Tracing substitutions in a minibinder against a bacterial HhH-GPD domain

The starting design is a helical minibinder of 79 residues, modelled with its second and third helices lying against the target, a bacterial HhH-GPD domain-containing protein. The effects described here, structures and outcomes alike, come from computer prediction rather than measurement, and real binding may differ.

Target sequence: MWIPPKSPYDLLQERYWPNDWKILIVCLMLNQTSRKQVEPMIERFFDKWPTASDAAFADEEEMREVVKSLGMYNRRVKTIKNMSNQYLSGFENAKELYGCGKYADDAYRIFMKGDWQDVEPNDQALNKYHDWLKEENNVSV

Starting binder sequence: MEKTLEELIQAAVKSLRSGEDFTAAYRELMRQLFRLVSANPSLKPAFIKLSREMDEALASEDPAGEIERLVEEFVEKNQ

Co-folded model of the target and the binder:
Amino acid sequence: MWIPPKSPYDLLQERYWPNDWKILIVCLMLNQTSRKQVEPMIERFFDKWPTASDAAFADEEEMREVVKSLGMYNRRVKTIKNMSNQYLSGFENAKELYGCGKYADDAYRIFMKGDWQDVEPNDQALNKYHDWLKEENNVSV
Amino acid sequence: MEKTLEELIQAAVKSLRSGEDFTAAYRELMRQLFRLVSANPSLKPAFIKLSREMDEALASEDPAGEIERLVEEFVEKNQ
Repeated sequence: MWIPPKSPYDLLQERYWPNDWKILIVCLMLNQTSRKQVEPMIERFFDKWPTASDAAFADEEEMREVVKSLGMYNRRVKTIKNMSNQYLSGFENAKELYGCGKYADDAYRIFMKGDWQDVEPNDQALNKYHDWLKEENNVSV
Repeated sequence: MEKTLEELIQAAVKSLRSGEDFTAAYRELMRQLFRLVSANPSLKPAFIKLSREMDEALASEDPAGEIERLVEEFVEKNQ
């Protein structure tokens, strides 16, 4: 079982390992937002919808109210529910999931799959984690 | 011979205990449980409850063992 090390950067994704769905949700929430915007609301979101099953079957109006502070809340609700349904239906790579692209796929590979060595993040925070991880493993292959 | 959904669920639970690819086994288990619930929508409340219990079990001392117990209880109770 791959265990991603805790970094000095304390990425939001580090907090939710080993829950892969929560890591994916964090990636969706950080789209066109900042950690400063997401951090105050993400625990409230997971308190209401702690699993993909909760989110997939969630009332759209209730979820809209929780994500409203991030803007684009109709689009975010659609994305979260569609991604959660696809998660439950099965997938091979995270980039197959609705709303998930390179950023989410990179995070999934680094934190969940452990095949981080071939990952080349574009995201600044994820790249800092990846660079730190390389230095921590500089002597071993 | 085709496997029933229950047989596929039990196979996914056994894969969790192997420990080699826990993430893939967990997702396969969720996929099979979701298929069962999709075929029987009356199981939706029990499935949501099971999903929450499985998530909590991820932080436990023995995640695979706890998930095995939870899934076996779910299958037994709803058969």

On the binder's second helix, F22 and T23 meet the target's M1 and M112, while R27, R31 and F34 cover the target stretch from Y87 to F91. On the third helix, K44, F47 and I48 gather around the target's F57. Further along, the binder's S51, R52 and D55 make polar contacts with the target's S53, D54, N19 and K22, and the binder's L58 rests by the target's P18 and N19. Each step alters the best design so far, called the template, and is compared with it.

The R27S variant shows a loss in predicted affinity. The binder's arginine lies against the target's Y87 and F91 and hydrogen bonds to Y108 and the backbone of F91, whereas serine keeps no steady contact. Arginine offers a long stem for aromatic rings to rest on and a tip rich in hydrogen bond donors, and serine is probably too short for either job. R27 stays.

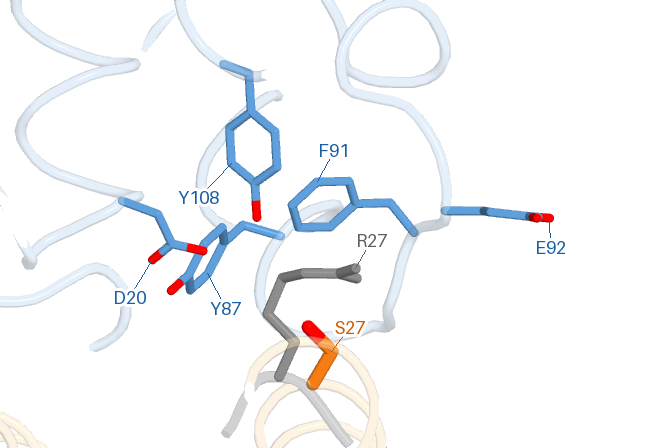
R27S near the target's Y87, F91 and Y108, with the old side chain in gray, the new one in orange and target residues in blue. These views use one predicted model apiece and draw its polar contacts as dashes; the text counts only contacts that most of the models share.

Judged against the template, the G19L variant's modelled hold on the target is neither firmer nor looser. This glycine, in a binder loop, only grazes the target's M1, and leucine finds no lasting partner. Elsewhere the binder's D55 picks up the target's T51, with no evident benefit. The template keeps its glycine.

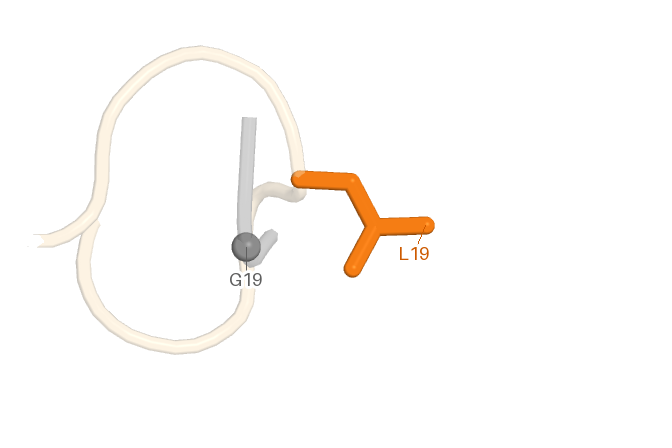
G19L, with the old binder laid onto the new pose and no target residue close enough to be drawn.

Introducing R31Y is expected to lower binding to the target. Arginine at this position on the second helix touches the target's S89 and G90, where a helix gives way to a loop, and tyrosine touches only S89. A broad, stiff ring may suit this spot poorly, though the contacts alone do not establish the cause. The substitution is dropped.

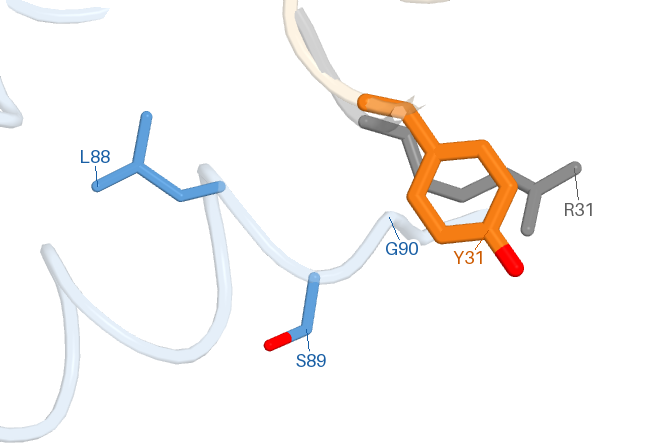
R31Y beside the target's L88, S89 and G90.

T23L appears to improve predicted binding. Threonine, early in the binder's second helix, reaches only the target's M112, while leucine reaches both M112 and Y108. A longer nonpolar side chain plausibly makes better company for methionine and an aromatic ring, and leucine is also more at home in a helix than threonine. T23L enters the template.

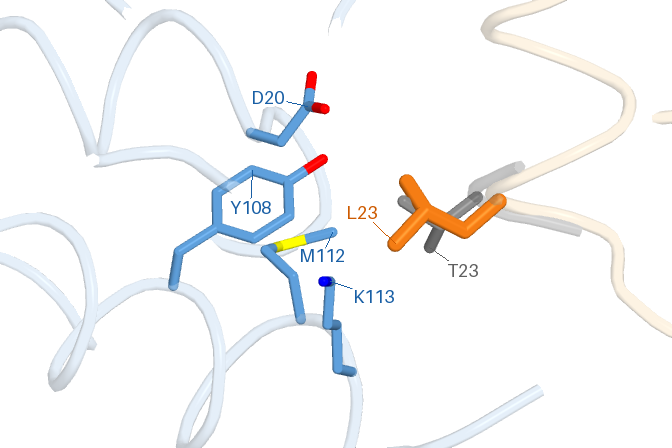
T23L among the target's D20, Y108, M112 and K113.

With R52M comes a large loss in predicted affinity. Arginine here, on the third helix, lies along the target's P50, T51 and D54 and forms a salt bridge with D54. Methionine still touches P50 and T51 but has no charge to offer the aspartate. Elsewhere the binder's F34 and I48 lose the target's S89 and S53, respectively, while R27 gains a hydrogen bond to the target's Y108 that the current template lacks. The missing salt bridge is the likeliest cause, and R52 is retained.

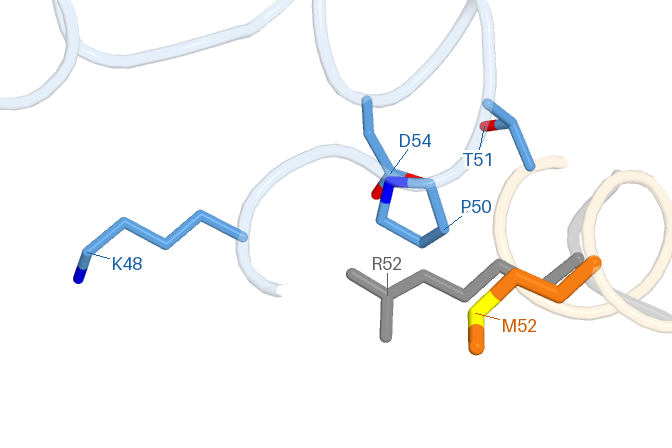
R52M alongside the target's K48, P50, T51 and D54.

Against the template, the M30L variant has a firmer computed hold on the target. Methionine, midway along the second helix, only brushes the target's S53 and L88, but leucine settles against Y87 and L88. The binder's R27 regains its hydrogen bond to the target's Y108, and its F34 trades the target's S89 for F57, although its L58 loses the target's P18. Compact, branched leucine seems to fit this hydrophobic patch more snugly than flexible methionine. M30L is carried forward.

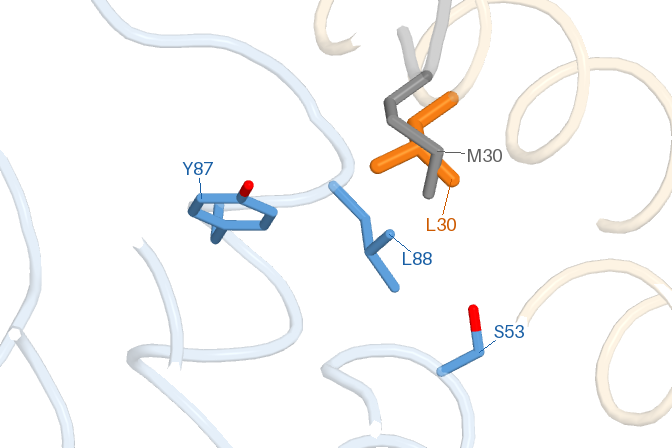
M30L with the target's S53, Y87 and L88.

Introducing S38K should, by prediction, leave binding intact. Serine, late in the second helix, has no stable contact with the target, and the longer lysine just skims the target's S89. Such a glancing touch at the rim probably adds little, and the template is unchanged.

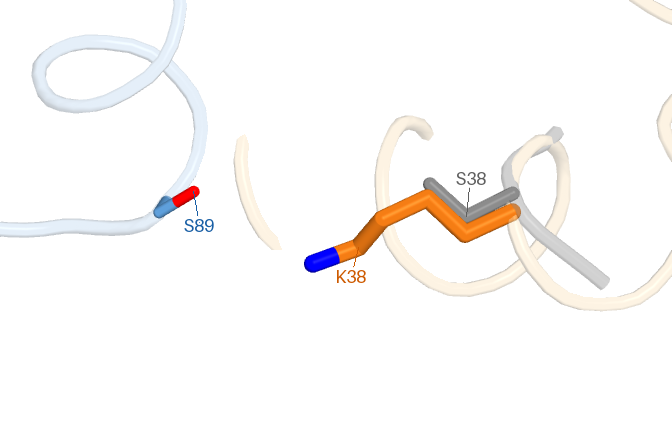
S38K near the target's S89.

Together, F34L, I48P and D55E appear to impair predicted binding severely. In the template, the binder's F34 contacts the target's F57 and L88, I48 contacts S53 and F57, and D55 hydrogen bonds to N19 while touching T51. The variant cannot be placed on the target with confidence, so its new contacts are unknown. Proline lacks the backbone NH that a helix relies on, which makes I48P a natural suspect, but the three effects cannot be separated. None is kept.

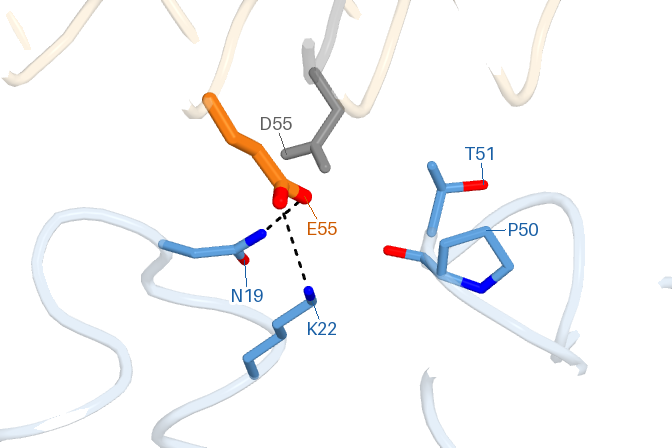
D55E with the target's N19, K22, P50 and T51.

The variant combining S15Q, R31K and L58T shows a gain in predicted affinity. Binder position 15, on the first helix, has no steady target contact before or after, and the same now holds for position 58, on the third. Lysine at 31 keeps the target's S89 and gives up G90, so losing G90 is unlikely to be the whole explanation for R31Y. Elsewhere the binder's R27 gains contact with the target's Y87, and its L23 loses the target's M112. These shifts do not clearly explain the gain, and no single substitution can claim it. All three join the template.

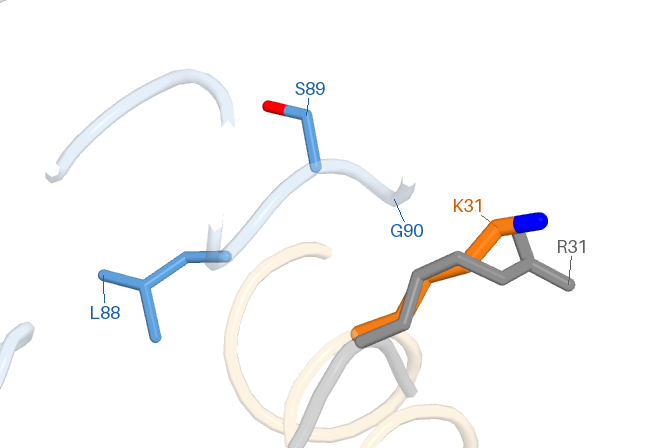
R31K next to the target's L88, S89 and G90.

With L30Y, F34Y and V37F, all on the second helix, the modelled hold is far looser than the template's. Tyrosine at 30 touches the target's L88, as leucine does. Tyrosine at 34 keeps L88 but exchanges F57 for S89, and phenylalanine at 37 reaches F57, where valine has no contact. The binder's F22 and L23 gain contacts around the target's M1, Y108 and M112, but L23, K31 and F47 lose the target's D20, S89 and F57, respectively. Enlarging three neighbors at once may crowd the interface and shift the binder, so new contacts need not mean a better fit. The set is discarded.

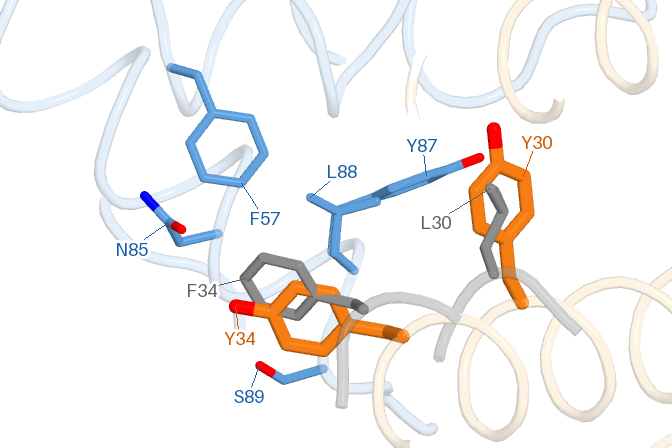
F34Y and L30Y facing the target's F57, N85, Y87, L88 and S89.

Introducing K31T is predicted to leave binding much as it is. Like the binder's lysine, threonine touches the target's S89, and it adds a hydrogen bond to the backbone of L88. The new bond may only repay the cost of displacing water. The result also suggests that this position needs no positive charge. K31 remains.

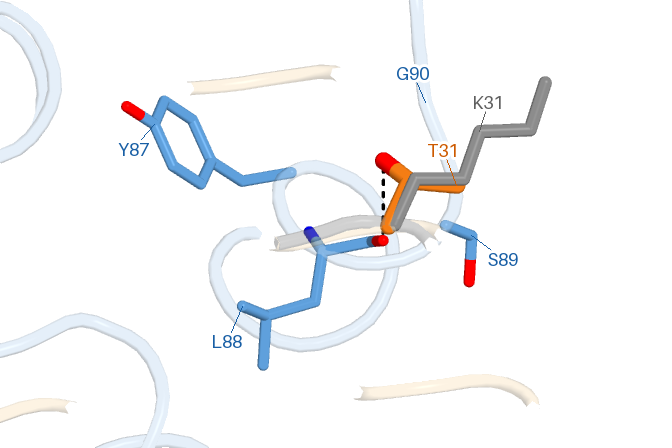
K31T against the target's Y87, L88, S89 and G90.

K31R appears to have no real effect on computed binding. The restored arginine touches the target's S89, just as lysine does. Because this step reverses one of the three substitutions adopted together, it suggests that their gain owes little to R31K and more to S15Q, L58T or both. The template keeps lysine.

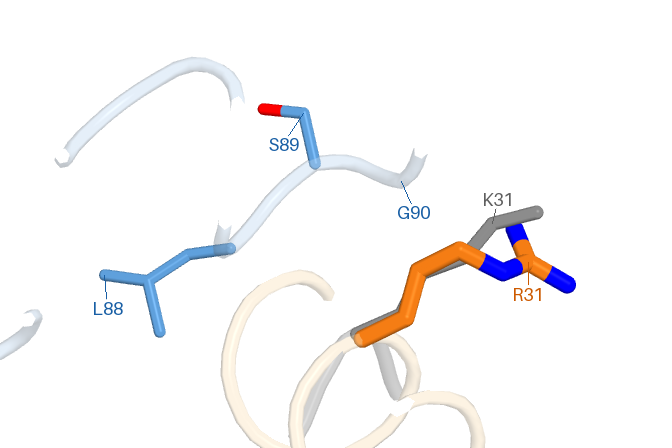
K31R by the target's L88, S89 and G90.

For L23P, F34G and S51V together, predicted affinity falls steeply. In the template, the binder's L23 rests on the target's D20, F34 spans F57 and L88, and S51 touches T51 and hydrogen bonds to S53. No reliable binding arrangement emerges for the variant. Proline and glycine can both weaken the second helix, glycine also removes a large hydrophobic side chain, and valine has no hydroxyl to offer the target's S53. Any of these could contribute, and all three are left behind.

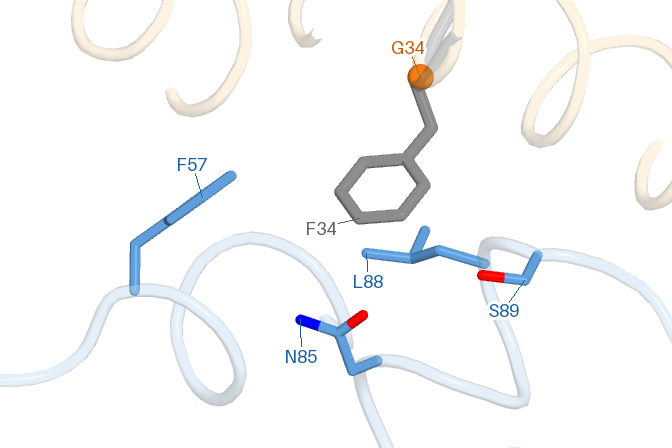
F34G near the target's F57, N85, L88 and S89, with the variant laid onto the earlier design's pose.

The V75F variant's predicted hold is about as firm as the template's. This position lies on the binder's fourth helix, and neither valine nor phenylalanine engages the target, which probably explains the indifference. V75 stays.

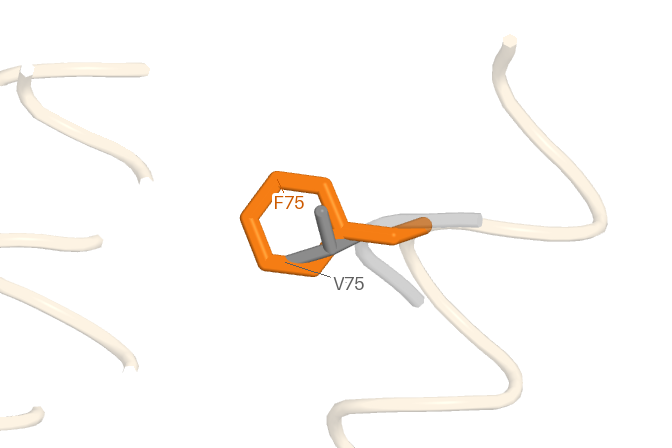
V75F, with no target residue near enough to be drawn.

Introducing F34M is expected to preserve binding. Methionine contacts the target's F57 and L88, the same partners as the binder's phenylalanine. The site therefore seems to need a sizeable nonpolar side chain that spans the two, and an aromatic ring is optional. With nothing gained, the template retains F34.

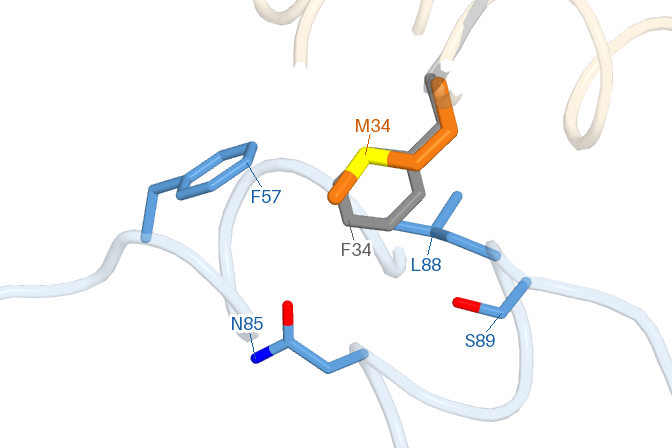
F34M with the target's F57, N85, L88 and S89.

L30W appears to impair modelled binding greatly. Tryptophan still touches the target's L88, as the binder's leucine does, but the surroundings shift. The binder's L23 moves from the target's D20 to M112 and its F34 gains S89, while its K31 and I48 lose the target's S89 and S53. The large ring system probably overfills a space that suits leucine. That reading also fits the variant containing L30Y, though tyrosine is never tried alone. L30 is kept.

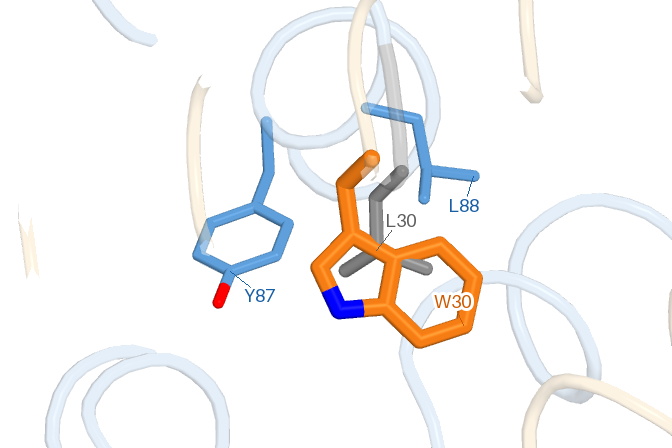
L30W beside the target's Y87 and L88.

The A25T variant is at parity with the template in predicted affinity. Although this position is on the binder's second helix, neither alanine nor threonine makes a lasting target contact, so the added hydroxyl seems to have nothing to engage. The substitution is not adopted.

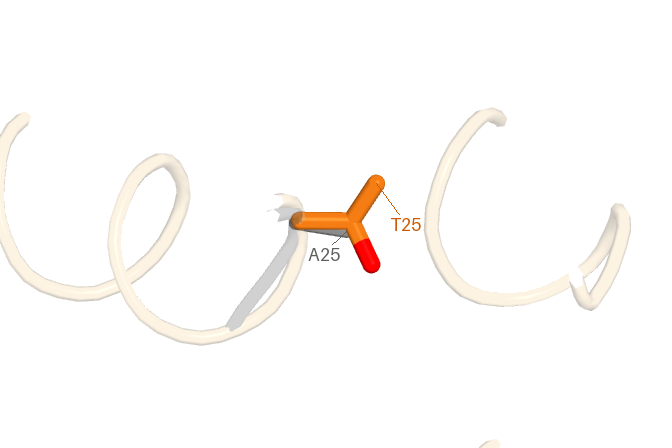
A25T, with no target residue within drawing range.

The best design overall carries S15Q, T23L, M30L, R31K and L58T. It is predicted to bind far better than the starting design, and its interface is modelled with confidence.

Final binder sequence: MEKTLEELIQAAVKQLRSGEDFLAAYRELLKQLFRLVSANPSLKPAFIKLSREMDEATASEDPAGEIERLVEEFVEKNQ

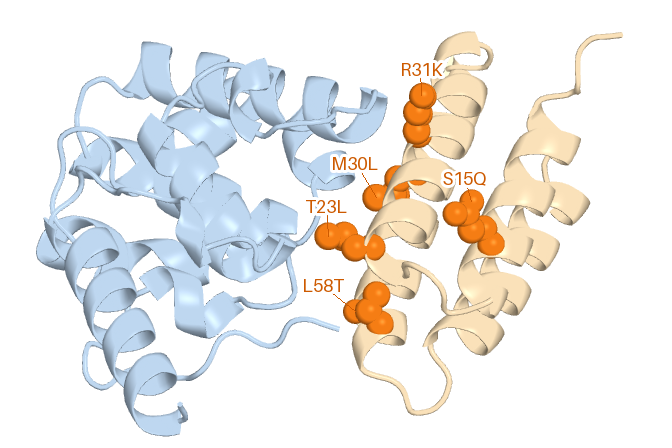
The whole final complex, with the target in pale blue, the binder in pale orange and the side chains that differ from the start as orange spheres.

For this target, the predictions favor a hydrophobic center flanked by two arginines. Binder position 30 does best with leucine against the target's L88, and position 34 takes phenylalanine or methionine between L88 and F57. On one flank, the binder's R27 lies against the target's Y87 and F91 and hydrogen bonds to Y108 and the F91 backbone. On the other, the binder's R52 pairs with the target's D54. Leucine is favored over threonine at binder position 23, although its target partners vary and it ends up against D20.

The binder's K44, F47 and I48 around the target's F57, and its S51 and D55 hydrogen bonding to the target's S53 and N19, complete the modelled interface. They are sensible to keep, though none is tested on its own. Binder position 31 accepts lysine, arginine or threonine, and the single substitutions at 19, 25, 38 and 75 make little difference. The predictions argue against shortening R27, removing the charge of R52, and placing tryptophan at 30 or tyrosine at 31. Less certainly, since the evidence comes from combined substitutions, they also disfavor crowding the second helix with larger aromatic side chains and putting proline or glycine into the helices that face the target.